# Fitting a helical minibinder to a bacterial S4 domain

A binder for this site on a bacterial RNA-binding S4 domain-containing protein faces a mixed chemical problem. An aromatic ring sits among lysines and a glutamate, next to a loop with exposed backbone. Covering nonpolar surface is favorable, but any charged or polar group covered with it needs a partner to replace the water it loses.

Target sequence: MTDFTRDSTNDVHHAGVQAEREKAVTAREVVLEKQPVELYKVLKFEAMVHSGGMAKHVIEAGEVLVNGEVETRKRRKMVAGDSIAFNGECIRLVAKAD

Starting binder, 68 residues: SMSREEIMMLKLIMYLLNIIRRILRALIEKYPSKELEEAHSEAKKIYIILDSIVDAEEEILAEAAQNQ

Computed backbone of the complex, before any changes:
């Protein structure tokens, strides 16, 4: 009984981790024409928000993840290799090929 | 330099551009097309240009207000 319950709990926990890993793997790639670029600008440029004011608000409210962790600095410098998650959308920033 | 009203007009254009881009994305998902992808990409380029103009003009207005 105890082992079965712990196994079930671990199975649910593993399922949640797998779902988040699959989201990160399937993230849309966004080519940065220039870097660095500020986090709130990326949200605007990718149409993930309707306005600059909304971008700043959702970042400061802790609704945006950068590289899997909450980021509240709206002017965080973003570079190729970074990932952003907000409102069910996930993007990975990549460098422009020369 | 631009007035506050002219800057607000540019911001309206930018807002509408992002609505257009989301609609184009939905159409591309249903009807994949090189032409629709290009339209979406060009709309993004225009947005970035307008954002740069708005940033520069707002900086001018902010400096003028501080010097008063």

The target presented K41, K44, F45 and E46 on a helix, A47, V49 and H50 on a loop, and R28 and E89 on strands. Both chains had a K44, so the owner of each is specified. All structures here were computed, and every effect on binding is a prediction rather than a measurement. Each mutant was compared with the parent sequence, meaning the best design up to that point.

## Helix 1 and the target backbone

The first mutant combined N18Q, R22K and A26K. Binder N18 had hydrogen-bonded to the backbone of target K44 and lain against A47. Binder R22 had met A47 through packing and a backbone hydrogen bond and formed a salt bridge with E89, while A26 had no lasting contact. The modelled interaction got weaker. Q18 kept the asparagine's contacts and K26 found no partner, but K22 exchanged the arginine's contacts for packing on target H50. Losing those polar links may have been the cost.

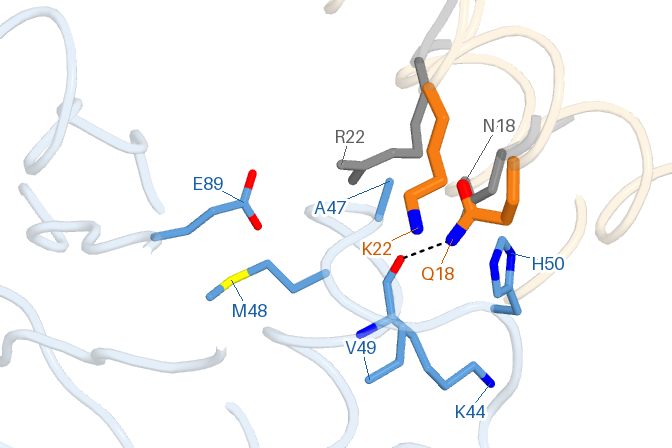
N18Q and R22K near target K44, A47, H50 and E89, with old side chains in gray, new ones in orange and target residues in blue. Here and below, any dashes link polar atoms that lie close in one sampled model; some don't hold up in repeat predictions, and the text doesn't count them.

Next came R21K, R25W and Y47M. Binder R21 had hydrogen-bonded to the backbone of target F45, R25 had stood near the like-charged R28, and Y47 had rested on target K44 and F45. The modelled interaction became much weaker, and the binder could not be placed reliably. Losing the tyrosine's broad ring or adding a bulky tryptophan could each have contributed.

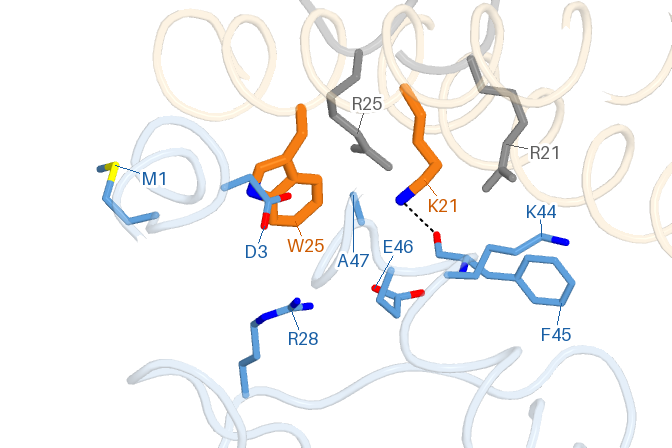
R21K and R25W with target R28, K44, F45, E46 and A47.

## Helix 2 against target K41, K44 and F45

D51I replaced a binder aspartate that had formed salt bridges with target K41 and K44 while touching F45. This substitution alone greatly weakened the modelled interaction, leaving no dependable pose. Isoleucine might suit a phenyl ring, but it offers nothing to lysine charges, which probably needed the carboxylate.

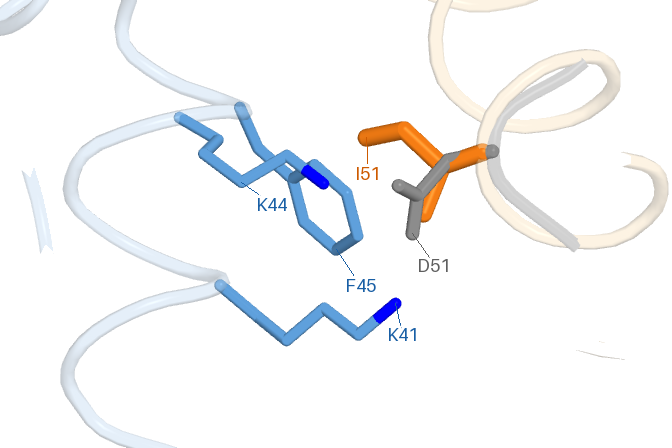
D51I laid onto the parent's pose, beside target K41, K44 and F45.

Another mutant changed the same aspartate with D51V and added K44V and I48M. Binder K44 had paired with target E46, and I48 had lain against F45. Again the modelled interaction was far weaker and the placement uncertain. Removing charges from both positions 44 and 51 plausibly mattered, although the preceding mutant suggested that losing D51 could suffice.

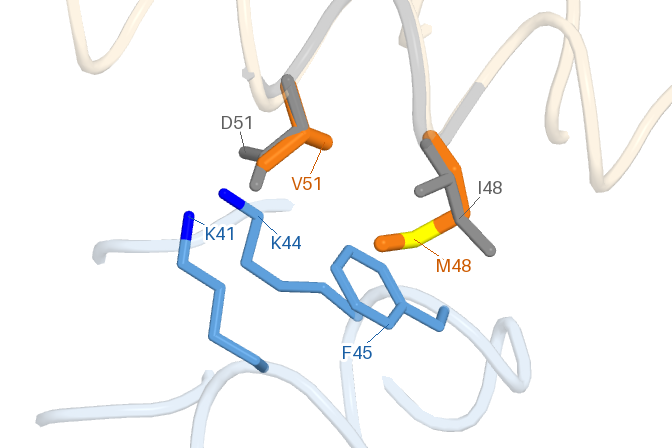
D51V and I48M laid onto the parent's pose, near target K41, K44 and F45.

## Where the target helix meets its loop

N18Q was then paired with I23S. Binder N18 had contacted the target K44 backbone and A47, whereas I23 had no regular partner. The modelled interaction got stronger, and this mutant became the parent sequence. Q18 retained the old contacts, added a hydrogen bond to the backbone of target V49 and packed against H50. S23 stayed clear of the target. Glutamine's extra methylene probably let its amide span the helix and loop, though it had not done so in the first mutant, and a contribution from I23S could not be excluded.

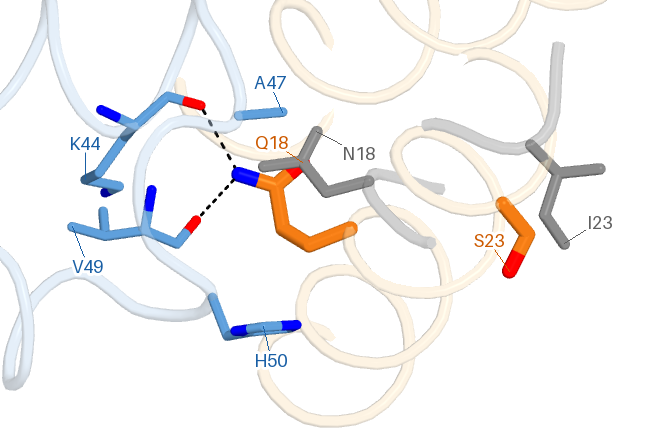
N18Q and I23S with target K44, A47, V49 and H50.

I48R and D51E altered the binder residues that had lain on target F45, including the aspartate paired with its lysines. A much weaker modelled interaction followed, with no trustworthy pose. Arginine brought positive charge to a nonpolar contact near those lysines, and glutamate, though still acidic, may have been too long. Their effects could not be separated.

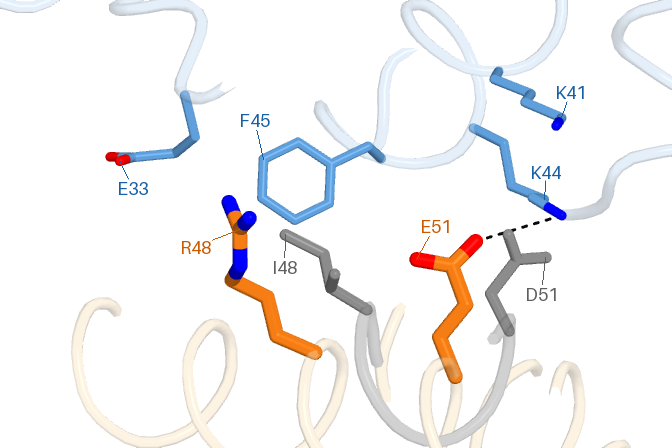
D51E and I48R near target E33, K41, K44 and F45.

R21N, K44M and I48L came together. Binder R21 had bonded to the target F45 backbone and by now also touched A47, binder K44 had paired with E46, and I48 had covered F45. The modelled interaction weakened sharply, and no clear docking position emerged. The missing charge partner for E46 was one possible cause, alongside shorter reach at 21 and altered branching at 48.

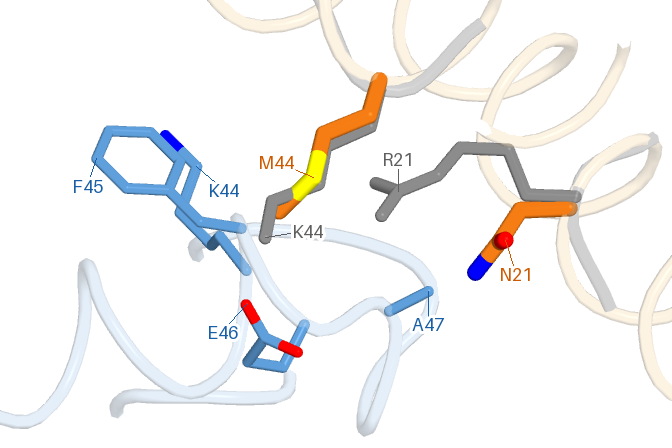
K44M and R21N laid onto the parent's pose, beside target K44, F45, E46 and A47.

D51K reversed the charge of the binder residue that had bridged target K41 and K44. The modelled interaction was far weaker, without a credible pose. Repulsion between lysines was a likely factor, but since neutral isoleucine had also fared badly, the shared explanation was loss of the aspartate.

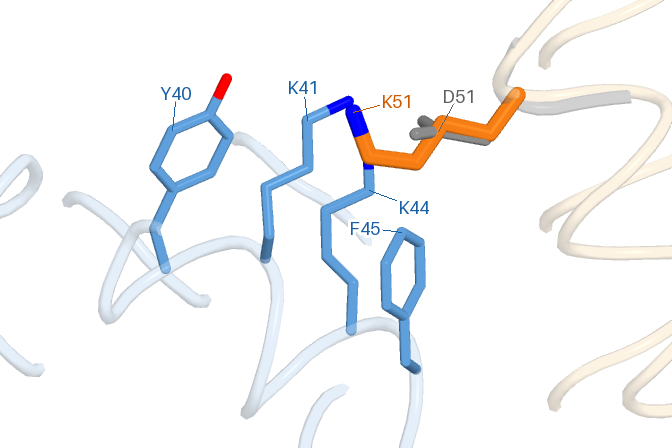
D51K laid onto the parent's pose, among target Y40, K41, K44 and F45.

R21A and R22Y replaced neighboring binder arginines. R21 had contacted the target F45 backbone and A47, while R22 had bonded to the A47 backbone and touched H50. Here the modelled interaction became much weaker and the binder's position was unresolved. Alanine may have left a gap, or the rigid tyrosine ring may have fitted the loop poorly.

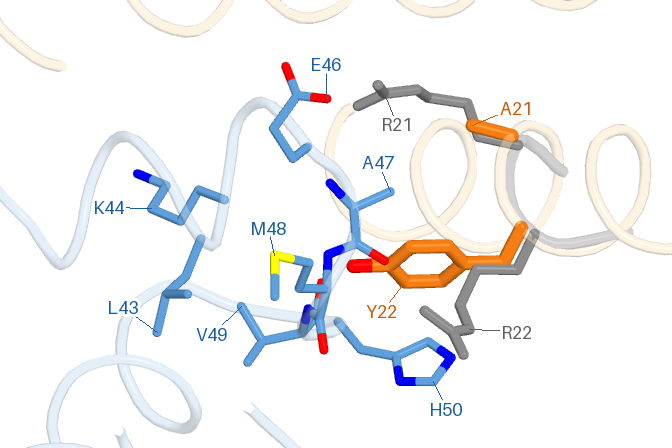
R22Y and R21A laid onto the parent's pose, along target K44, E46, A47, V49 and H50.

Q18N restored the original asparagine, alongside I19M and K44R. Binder Q18 had linked the target K44 and V49 backbones and packed against A47 and H50, I19 had grazed H50, and binder K44 had paired with E46. The modelled interaction weakened. M19 still only brushed H50 and R44 kept the salt bridge, but N18 reached neither V49 nor H50. This supported the inference that glutamine's length helped, without isolating it.

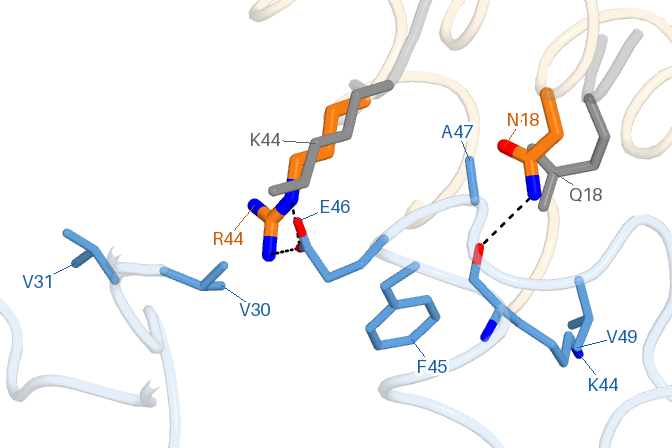
Q18N and K44R with target K44, F45, E46, A47 and V49.

## The center and edges of the site

A further mutant carried I19M, R21E and D55A. Binder I19 had skimmed target H50, R21 had met the F45 backbone and A47, and D55 had formed a salt bridge with K41. The modelled interaction got much weaker, and no pose was convincing. Glutamate at 21 may have been repelled by target E46, while alanine at 55 could no longer pair with K41.

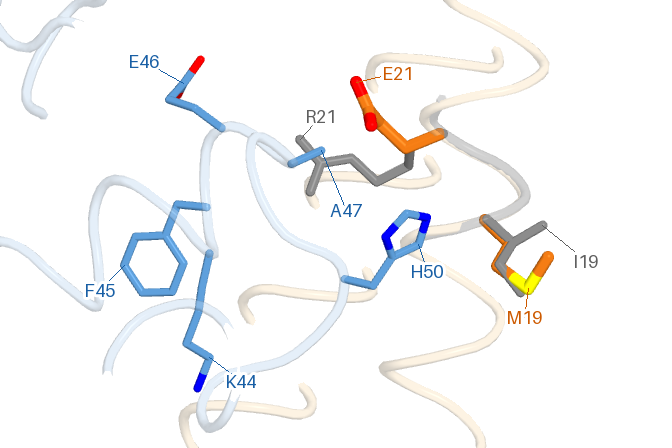
R21E and I19M laid onto the parent's pose, near target F45, E46, A47 and H50.

I48H changed only the binder isoleucine resting on target F45. It made the modelled interaction far weaker. H48 still packed against F45, so the contacts alone did not explain the loss. A flat, polar imidazole may simply have been a poorer match for the ring than a branched hydrocarbon.

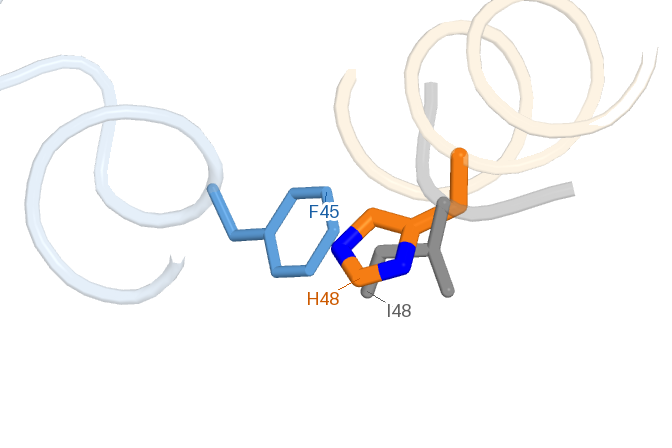
I48H against target F45.

Y15Q and R25N changed opposite edges of the interface. Binder Y15 had lain against target H50, and R25, still near R28, had acquired a salt bridge with E89. The modelled interaction weakened greatly. Neither new residue held a contact, Q18 lost its links to V49 and H50, and R21 came off A47. The original side chains may have steadied helix 1 as a whole.

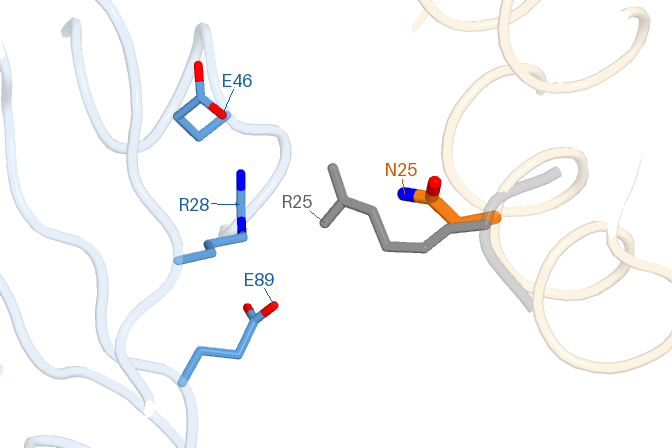
R25N with target R28, E46 and E89.

## Helix 1 from target A47 to R28

R21M replaced the binder arginine that had bonded to the target F45 backbone and packed against A47. The modelled interaction grew stronger, making this the new parent sequence. M21 gave up the hydrogen bond but stayed on A47, while binder R22 gained packing on A47 and R25 on R28. A long, uncharged side chain probably covered this spot without the cost of stripping water from a charge. Lysine, asparagine, alanine and glutamate lacked that combination, although each had been tested only with other substitutions.

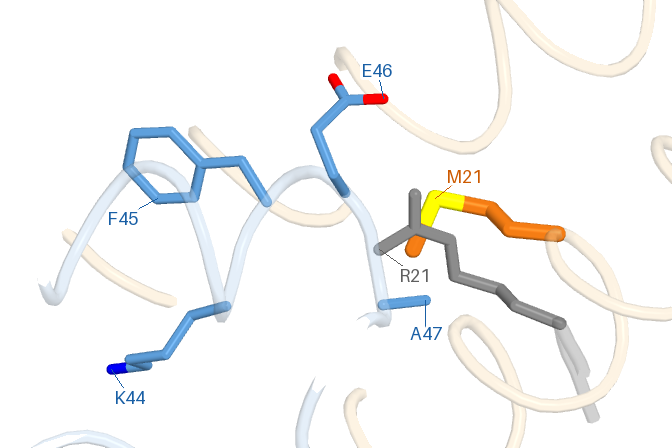
R21M beside target K44, F45, E46 and A47.

Q18M and R25H followed. Binder Q18 had bonded to the target K44 and V49 backbones and touched A47 and H50, and R25 had lain against R28. This time the modelled interaction was much weaker. M18 kept only the A47 packing, H25 had no stable partner, and binder R22 lost its packing on A47. Methionine cannot replace an amide's hydrogen bonds, and histidine probably lacked arginine's reach.

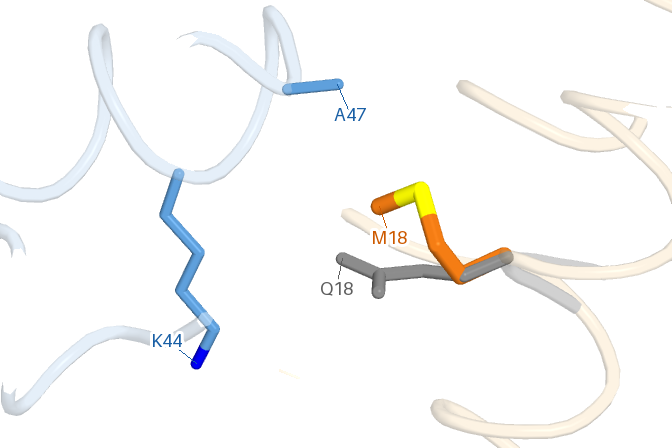
Q18M near target K44 and A47, with the parent binder laid onto the new pose.

## The interface and the binder surface beyond it

I60K changed a binder helix 2 residue that had made no sustained contact with the target. The modelled interaction stayed about the same, and the substitution was not kept. K60 also made no contact, consistent with a position outside the interface.

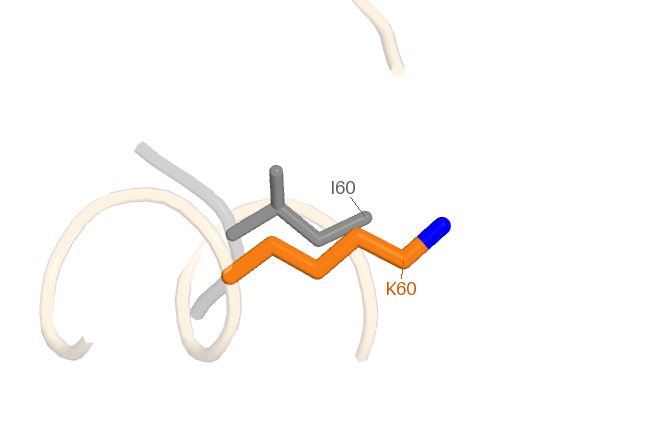
I60K, with no target residue close enough to be drawn.

R25P, Y47N and D55S removed binder side chains that had contacted target R28, the K44 and F45 pair, and K41, respectively. The modelled interaction became far weaker, with no reliable placement. Proline may have distorted helix 1, while the other substitutions took away an aromatic surface and a negative charge.

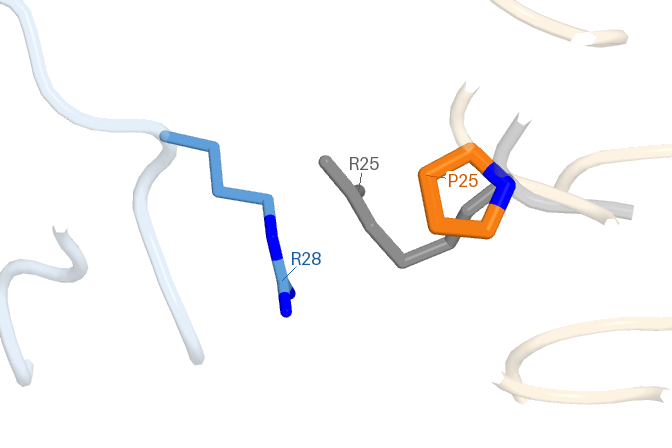
R25P laid onto the parent's pose, next to target R28.

R22K returned in combination with I49K and Q66K. Binder R22 by then only packed against target A47, and neither I49 nor Q66 had a steady partner. The modelled interaction got stronger, and all three substitutions were kept. K22 stayed on A47, while K49 and K66 remained out of contact, so the gain had no clear explanation at these positions. Unlike in the first mutant, R22 had no polar links to lose, which may have made lysine acceptable.

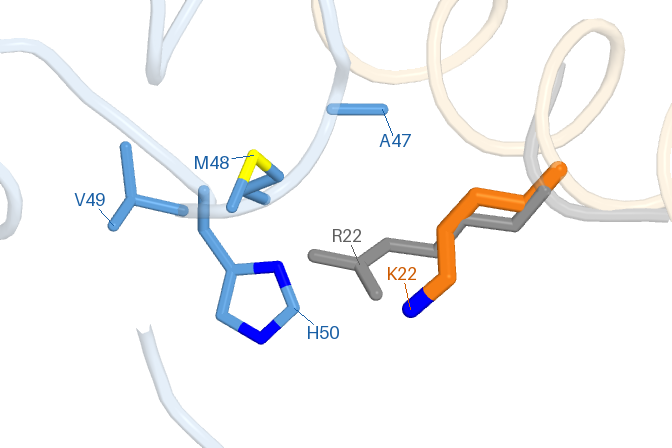
R22K beside target A47, M48, V49 and H50.

## What this target wants from a binder

That mutant was the best design overall, carrying N18Q, R21M, R22K, I23S, I49K and Q66K. Its modelled interaction was far stronger than the starting binder's, and its interface was predicted with confidence.

Final binder: SMSREEIMMLKLIMYLLQIIMKSLRALIEKYPSKELEEAHSEAKKIYIKLDSIVDAEEEILAEAAKNQ

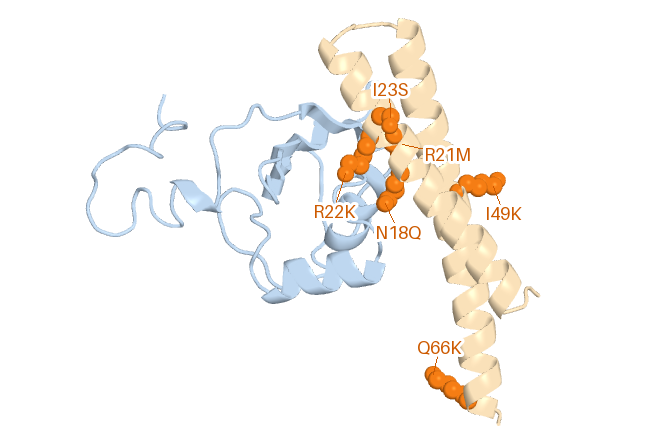
The final complex, with the target in pale blue, the binder in pale orange and side chains that differ from the start as orange spheres.

On binder helix 2, the predictions favored nonpolar cover for target F45, supplied by I48 and Y47, with charge partners around it. Binder D51 paired with target K41 and K44, D55 with K41, and binder K44 with E46. The evidence was most direct for aspartate at 51 and isoleucine at 48, where substitutions were tested singly.

On helix 1, they favored glutamine at 18 to reach the target K44 and V49 backbones, and a long side chain at 22 against A47. Methionine was preferred to arginine at 21, although it held no steady contact in the final model. Arginine at 25 ended up packing against target R28, bonding to the E46 backbone and pairing with E89, so a nearby like charge was not reason enough to remove it.

The predictions argued against a hydrophobic or positive residue at 51 and a polar ring at 48. Less directly, they discouraged losing the amide at 18, the arginine at 25, the aromatic ring at 47 or the charges at 44 and 55.